The target is a response regulatory domain-containing protein from Hyphomicrobium. The site spans helices, a strand and the adjoining loops, and mixes exposed hydrophobic side chains with charged ones, most of them acidic.

Target sequence: MFDGNRATVLVVDDEIFVRMDLVDALAAAGYTTREAGCAAEAIEVLEQQADIAVLFTDIQMPGSMDGLALAHYVREMWPPIAIVISSGNCSPAVDDLPSGAQFLAKPYSREDFSRTLELVESRIATC

The binder is a nanobody of 125 residues, with this starting sequence: QVQLVESGGGSVQAGGSLRLSCAASGSTSSITQIGWFRQAPGKEREGVAALNYDDGSTYYADSVKGRFTVSLDNAKNTVYLQMNSLKPEDTALYYCAAEVFERGGGRTGGIIIYWGQGTQVTVSA

Modelled complex:
Amino acid sequence: MFDGNRATVLVVDDEIFVRMDLVDALAAAGYTTREAGCAAEAIEVLEQQADIAVLFTDIQMPGSMDGLALAHYVREMWPPIAIVISSGNCSPAVDDLPSGAQFLAKPYSREDFSRTLELVESRIATC
Amino acid sequence: QVQLVESGGGSVQAGGSLRLSCAASGSTSSITQIGWFRQAPGKEREGVAALNYDDGSTYYADSVKGRFTVSLDNAKNTVYLQMNSLKPEDTALYYCAAEVFERGGGRTGGIIIYWGQGTQVTVSA
Repeated sequence: MFDGNRATVLVVDDEIFVRMDLVDALAAAGYTTREAGCAAEAIEVLEQQADIAVLFTDIQMPGSMDGLALAHYVREMWPPIAIVISSGNCSPAVDDLPSGAQFLAKPYSREDFSRTLELVESRIATC
Repeated sequence: QVQLVESGGGSVQAGGSLRLSCAASGSTSSITQIGWFRQAPGKEREGVAALNYDDGSTYYADSVKGRFTVSLDNAKNTVYLQMNSLKPEDTALYYCAAEVFERGGGRTGGIIIYWGQGTQVTVSA
């Protein structure tokens, strides 16, 4: 039995199918989600919603800011937020990731997804 | 608010073609994406094809790539799904969905999805 509300995850992905699949997986794992389709939308949600504990963003998104740039901005502006960055086309260099961010290469297994969530929960608990 | 009306469903034999329409009305300037989804009896709903209004990019499920084409008529606020080389496994209730980003405080900030009622597609062997 889930304890009702583990954490609120902001899911950022411009692809509606991929975003919906991720939201479904997170809901099944007991997380509450909010959604955005680009970095500008994500920032609007973060400015209005104090309950976001996790950013889960795809790297490749249209607009002036991609997901890696978004992740860096969030690390600076909301330091407690745990960050997961996902990509299917490239792996950023470790030095390019914001401090403490988790990287999840697509396609990922259920085991990789679950391990990432465990690491995210550990980080939320120490903050 | 956004309202979506699907049309163009029906019955065809395997190898046939159908064109579905999704006509959007209401606050259509707020739409960021429209997607087609389908659900067969006893199965989970799955994404089929989607079109991003901002840059015109399109996305397809692997099971329909090369057979289905999504397109937009901006003047009519209508998204089409051209379905060619239809197979019995394409039989499903087809829905369109509109993605809208809602600004504002409280619990409603972020993406909201509006759904149509669906149109039935039946492909006989």

Residues are numbered sequentially along each chain, not by an antibody scheme. All structures and outcomes here are computed: a prediction of the interface, not an assay, decides how each step compares with the running best.

The first step makes a change to the binder: E99D. Glu99, in CDR3, forms a salt bridge with the target's Arg19. The predicted outcome for binding is an improvement. Asp99 keeps the bridge and also rests against target Ile16, whose backbone gains a hydrogen bond from binder Gln33. The shorter acid probably lets the surfaces sit closer while still pairing the charges. E99D is carried forward.

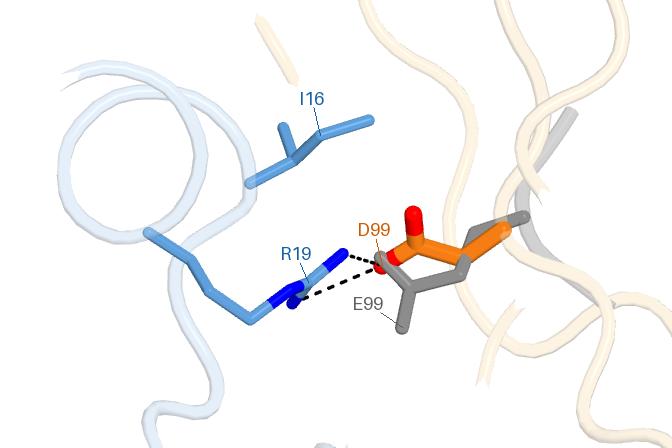
E99D beside target Ile16 and Arg19, with the old side chain in gray, the new one in orange and target residues in blue. Only one of the repeated predictions is pictured each time, with dashes for its possible hydrogen bonds; the description keeps to bonds found in a majority of the models.

The next step is Y53W+G109A+I113Y. Tyr53 in CDR2 has no stable contact; in CDR3, Gly109 grazes target Arg34, Val45 and Gln49, and Ile113 lies against target Met20. The variant is predicted to bind about as strongly, so the running best stands. Trp53 finds no partner, Ala109 meets target Val45, and Tyr113 contacts target Ile16, Met20 and Glu35, with hydrogen bonds to Arg19 and Glu35. These added contacts do not explain the lack of gain.

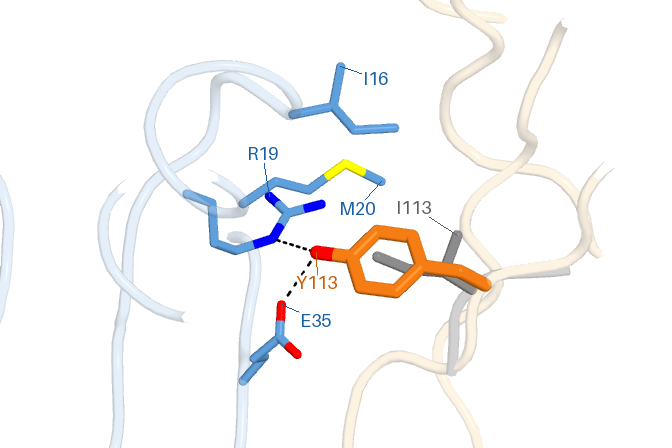
I113Y with target Ile16, Arg19, Met20 and Glu35.

A50W+Y59R alters CDR2, where Ala50 sits against target Phe17 and Tyr59 brushes target Glu15 and Phe17. The change hurts predicted binding and is dropped. Trp50 spreads over target Glu15, Ile16 and Phe17, and Arg59 forms a salt bridge with that glutamate, but binder Gln33 loses its packing and hydrogen bond to target Ile16. The new side chains may prop this part of the interface open, although neither is tested alone.

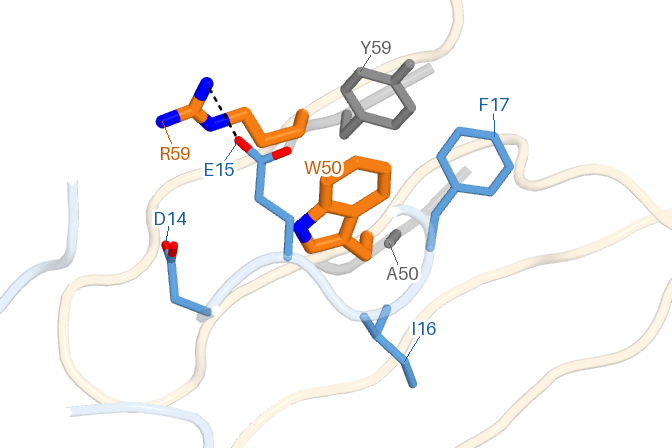
A50W+Y59R with target Asp14, Glu15, Ile16 and Phe17.

R107G+T108G+G109T rewrites a stretch of CDR3. Arg107 only skims target Arg34, Thr108 has no stable contact, and Gly109 grazes target Arg34, Val45 and Gln49. The variant is classed as affinity-enhancing in the prediction. The Gly107 backbone now hydrogen-bonds to target Arg34, Gly108 lightly touches the surface, and Thr109 settles against target Glu44, Val45 and Gln48. Glycine allows backbone angles that other residues disfavor, which may help the loop lay threonine on the helix. All three mutations join the running best.

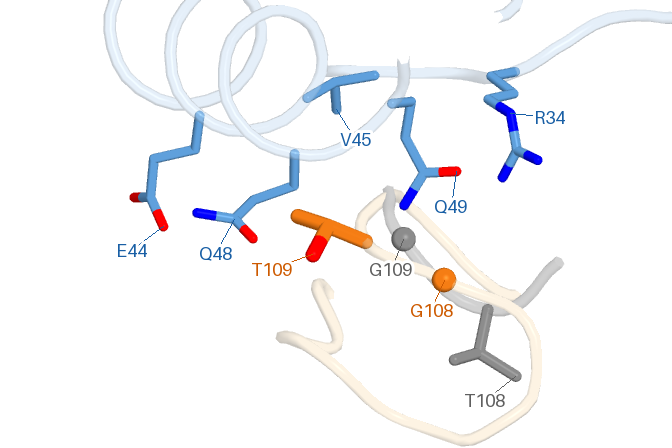
T108G+G109T with target Arg34, Glu44, Val45, Gln48 and Gln49.

Another CDR3 change follows: D99Y+F101L+I111F. Asp99 contacts target Ile16 and pairs with Arg19, while Phe101 covers target Glu41, Glu44 and Val45. Ile111 lies against target Glu35 and Ala36, with a backbone-to-backbone hydrogen bond to the former. The computed outcome for binding is a steep decline, and the variant is discarded. It has no reliable placement on the target, so new contacts cannot be read. Loss of the salt bridge, loss of the ring at 101 and crowding by the new rings are all plausible causes.

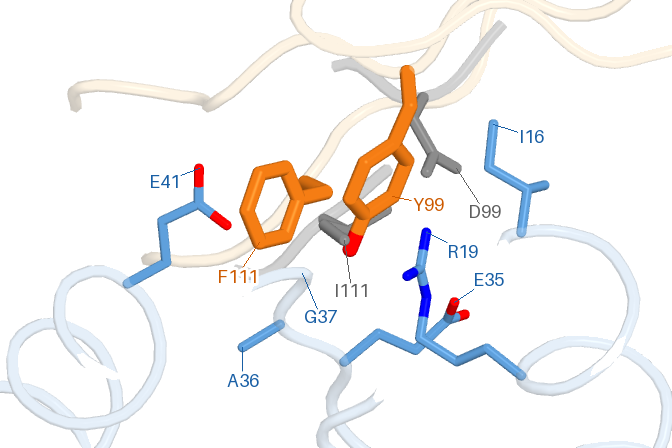
D99Y+I111F with target Ile16, Arg19, Glu35 and Ala36.

Q33E+I113Y pairs a CDR1 mutation with one in CDR3. Gln33 rests on target Ile16 and hydrogen-bonds to the target backbone at Asp14 and Ile16; Ile113 touches target Met20. The variant is expected to bind far less strongly and is not kept. Glu33 retains the packing but neither hydrogen bond, and Tyr113 meets target Met20 and Glu35 without its earlier hydrogen bonds. Glutamate lacks glutamine's amide donor and brings negative charge to an acidic loop, which may be costly in this background.

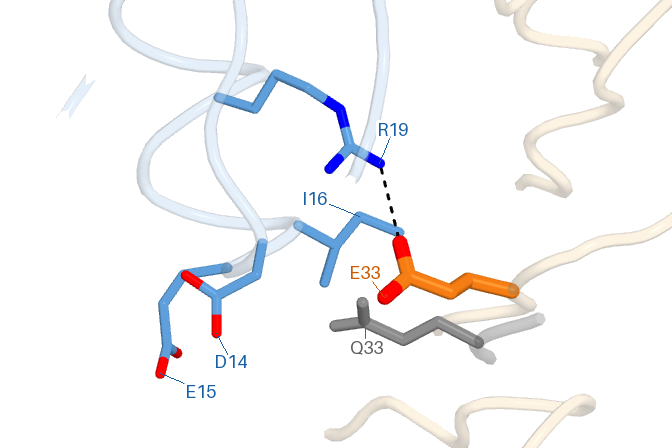
Q33E with target Asp14, Glu15, Ile16 and Arg19.

D54R+I113Y replaces Asp54 of CDR2, which has no stable contact, and Ile113, which touches target Met20. The change helps predicted binding, and both mutations enter the running best. Arg54 lies along target Gly37 and Cys38 and forms a salt bridge with Glu41. Tyr113 contacts target Ile16, Met20 and Glu35 and hydrogen-bonds to Arg19 and Glu35. Nearby, binder Asn52 and Tyr59 gain hydrogen bonds to target Asp14, and binder Asp55 reaches target Pro62.

Since the same Tyr113 contacts appear earlier without a gain, exchanging an acid for a base beside this acidic surface is a plausible contributor. No variant isolates either mutation, however, so the credit belongs to the pair.

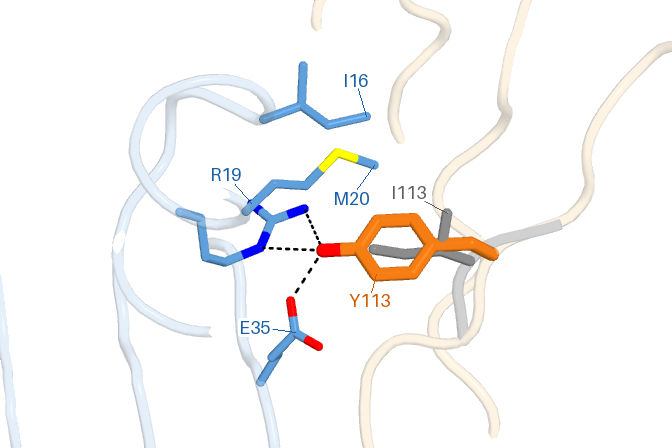
I113Y with target Ile16, Arg19, Met20 and Glu35.

T32G+Q33E changes neighbors in CDR1. Thr32 grazes target Glu41, and Gln33 holds the target backbone at Asp14 and Ile16. The variant is modelled as roughly affinity-preserving, and the running best stays. Gly32 has no stable contact. Glu33 lies against target Glu15 and Ile16, keeps the Ile16 hydrogen bond and forms a salt bridge with Arg19. These may offset the lost bond to target Asp14 and some lost packing by binder Phe37 and Tyr59.

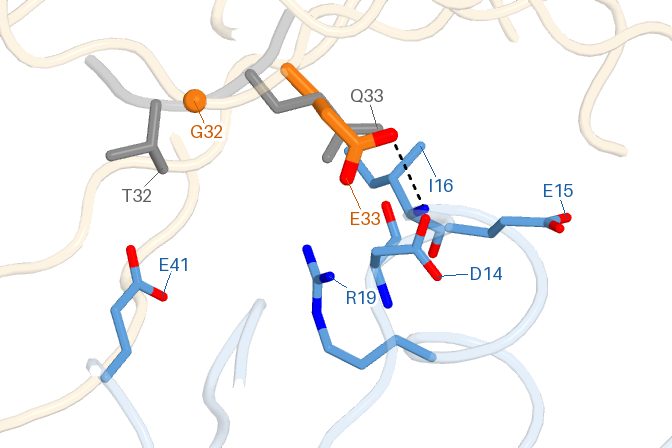
T32G+Q33E with target Asp14, Glu15, Ile16, Arg19 and Glu41.

The binder next receives Q33E+I112K. Gln33 has the same hold on target Asp14 and Ile16, while Ile112 in CDR3 has no lasting contact. The predicted outcome for binding is essentially no change, and neither mutation is kept. Lys112 finds no partner, and Glu33 keeps its packing and hydrogen bond to target Ile16 without a salt bridge, so that bridge seems unnecessary for tolerating it. Both neutral Glu33 variants carry Arg54 instead of Asp54, which may make an extra negative charge easier to accommodate.

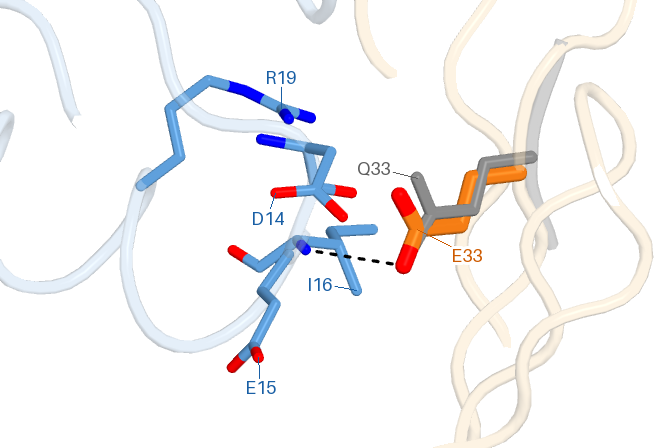
Q33E with target Asp14, Glu15, Ile16 and Arg19.

G108Y+T109N returns to CDR3, where Gly108 skims target Arg34 and Gln49, and Thr109 rests on target Val45 and Gln48. The change hurts modelled binding and is set aside. The new residues touch the same partners, and binder Gly107 gains a backbone hydrogen bond to target Gln49. In CDR2, however, Asn52 loses its bond to target Asp14, and Arg54 loses its packing against target Gly37 and Cys38. Reshaping one loop may shift the whole binder enough to loosen another.

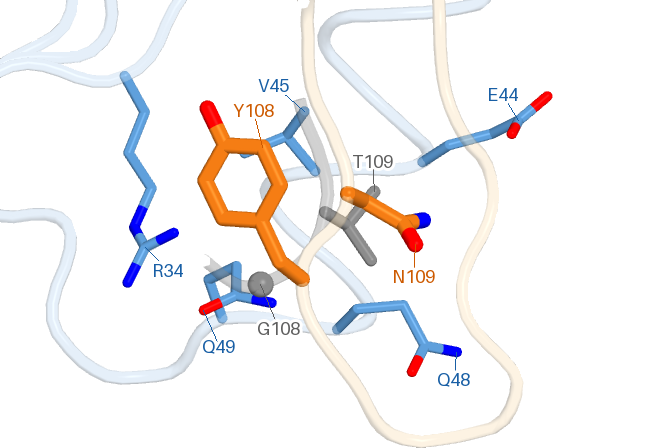
G108Y+T109N with target Arg34, Glu44, Val45, Gln48 and Gln49.

F101W+T109F+I111L also falls in CDR3. Phe101 covers target Glu41, Glu44 and Val45, Thr109 meets target Val45 and Gln48, and Ile111 fits against target Arg19, Glu35 and Ala36. The variant is predicted to be strongly affinity-lowering and is dropped. No dependable complex emerges. Two larger side chains and a differently branched one may not fit this surface, but their effects cannot be separated.

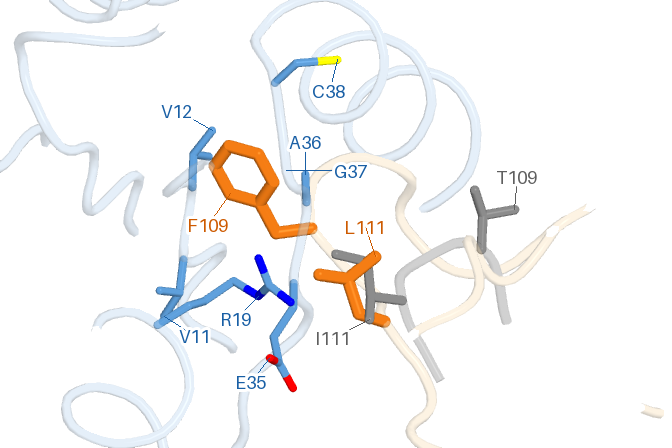
T109F+I111L laid onto the earlier design's pose, with target Arg19, Glu35, Ala36, Gly37 and Cys38.

The next change is D99S+F101Y. Asp99 forms the salt bridge with target Arg19, and Phe101 lies across target Glu41, Glu44 and Val45. The expected outcome for binding is a decline, so the running best stands. Ser99 still touches target Ile16 but offers Arg19 only a hydrogen bond. Tyr101 rests on target Glu41 and hydrogen-bonds to Glu44, giving up the packing on Glu44 and Val45. Binder Phe37, Asn52 and Arg54 also lose contacts. Hydrogen bonds seem a poor exchange here for a charge pair and nonpolar packing.

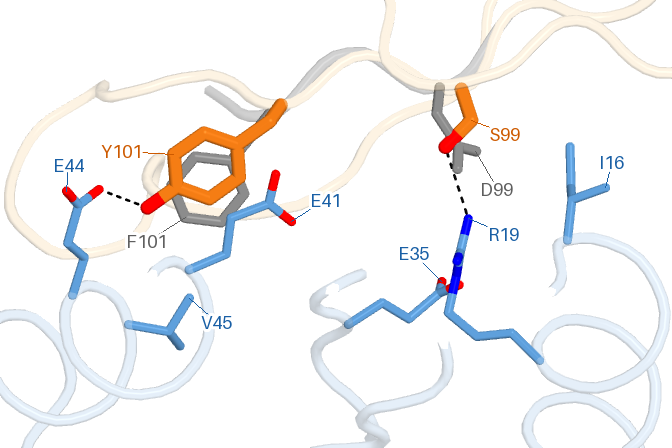
D99S+F101Y with target Ile16, Arg19, Glu41, Glu44 and Val45.

G107L replaces the CDR3 glycine whose backbone hydrogen-bonds to target Arg34. The variant is predicted to bind much less strongly and is discarded. It cannot be placed on the target with confidence. The starting design accommodates arginine here, so side-chain size alone is an unlikely explanation. The remodelled loop may depend on a shape that glycine allows, or may leave no suitable place for a branched hydrophobic group.

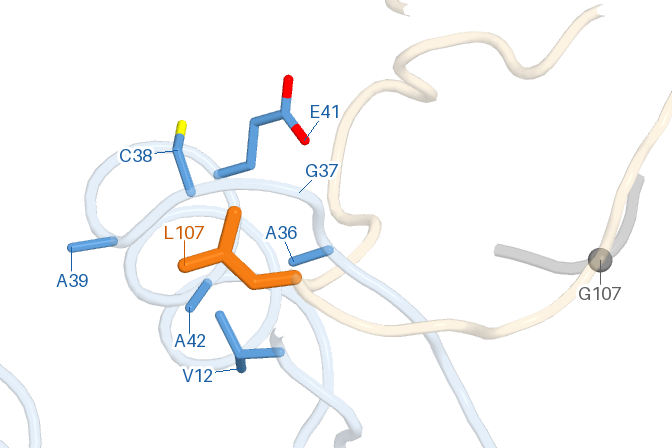
G107L laid onto the earlier design's pose, with target Ala36, Gly37, Cys38, Glu41 and Ala42.

T32Y+N52S+F101I involves all three CDRs. Thr32 grazes target Glu41, Asn52 hydrogen-bonds to the backbone of target Asp14, and Phe101 covers target Glu41, Glu44 and Val45. The change severely hurts predicted binding and is not kept. The complex is too uncertain to show new contacts. Isoleucine may fail to replace the flat ring, serine may be too short for the hydrogen bond, or tyrosine may crowd the helix.

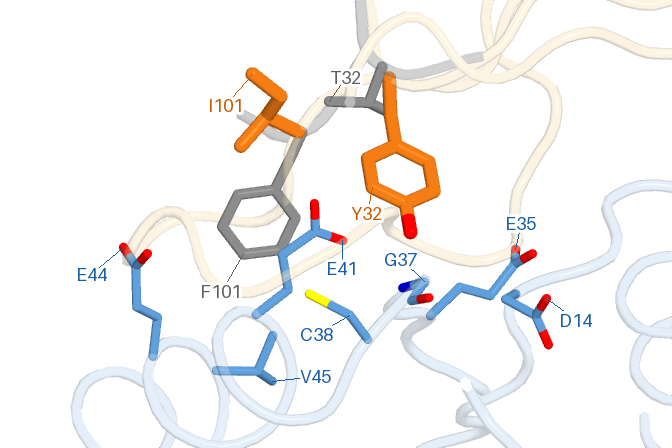
T32Y+F101I laid onto the earlier design's pose, with target Asp14, Glu41, Glu44 and Val45.

Q33Y+D55Y+R103H likewise changes a residue in each CDR. Gln33 holds the target backbone at Asp14 and Ile16, Asp55 touches target Pro62, and Arg103 forms a salt bridge with target Glu44. The variant is computed to be strongly affinity-lowering and is dropped. The binder adopts a different pose, with Tyr33 against target Phe17, Met20 and Asp21 and hydrogen-bonded to Asp21 and Asp24. Tyr55 and His103 have no stable contacts. The original polar contacts probably help set the binder's orientation.

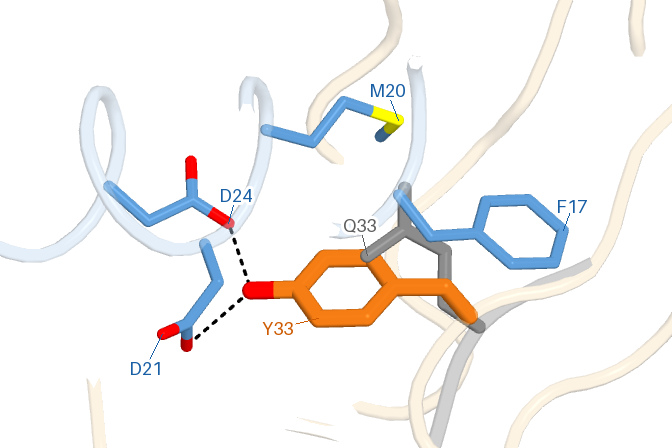
Q33Y with target Phe17, Met20, Asp21 and Asp24, the old binder laid onto the new pose.

A further change is made to the binder: R54P+D55S+G110L. Arg54 lies along target Gly37 and Cys38 and pairs with Glu41, Asp55 touches target Pro62, and Gly110 in CDR3 skims target Glu35 and Val45. The predicted outcome for binding is a large decline, and the running best stays. No trustworthy pose is found. Proline cannot form the salt bridge and restricts the backbone, while leucine may lack room at 110; either could contribute.

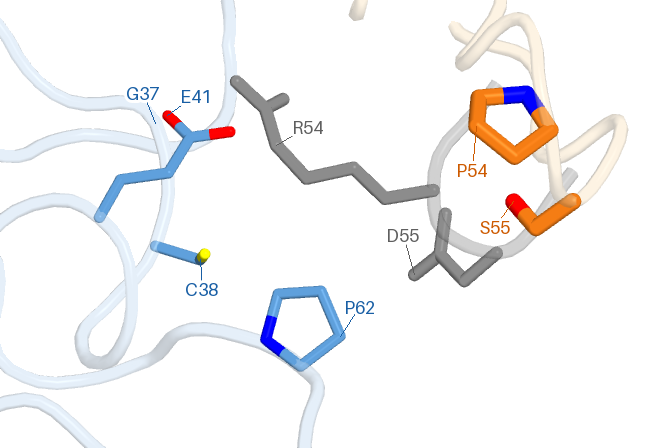
R54P+D55S laid onto the earlier design's pose, with target Gly37, Cys38, Glu41 and Pro62.

The overall best design carries D54R+E99D+R107G+T108G+G109T+I113Y. It is predicted to bind far better than the start, and its interface is modelled with confidence.

Final sequence: QVQLVESGGGSVQAGGSLRLSCAASGSTSSITQIGWFRQAPGKEREGVAALNYRDGSTYYADSVKGRFTVSLDNAKNTVYLQMNSLKPEDTALYYCAADVFERGGGGGTGIIYYWGQGTQVTVSA

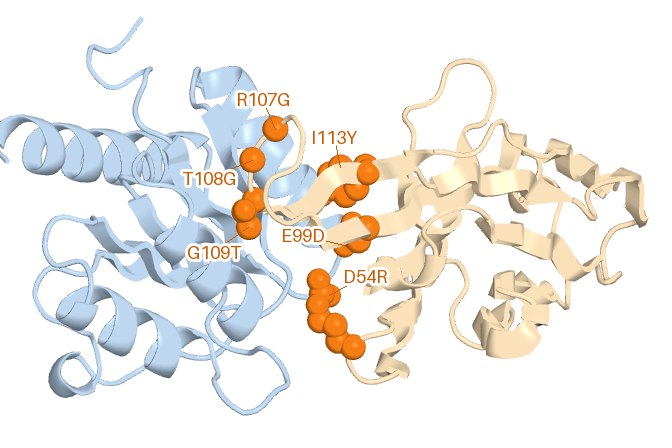
The final complex, with the target in pale blue, the binder in pale orange and the side chains that differ from the start as orange spheres.

The predictions favor a binder that covers the target's hydrophobic Ile16, Phe17 and Met20 and pairs the charges around them. Binder Phe37, Ala50, Tyr113 and Trp115 supply the cover. A short acid at binder position 99 suits target Arg19, the only gain traced to a single mutation, while binder Arg45, Arg54 and Arg103 meet target Asp24, Glu41 and Glu44 respectively. Binder Gln33, Asn52 and Tyr59 provide hydrogen bonds to the loop around target Asp14.

In CDR3, the predictions favor Phe101 and the compact Thr109 against the helix bearing target Val45, Ile111 along the strand at target Glu35, and glycine at 107. Every variant that replaces Phe101 or Ile111 fares worse, though always alongside other mutations. The predictions argue against leucine at 107, against combinations that add bulk at 50 or 108 to 110, and against those that remove the salt bridges at 54, 99 or 103. Glutamate at 33 is at best tolerated, and a new contact appears to be worth little if it loosens those elsewhere in the interface.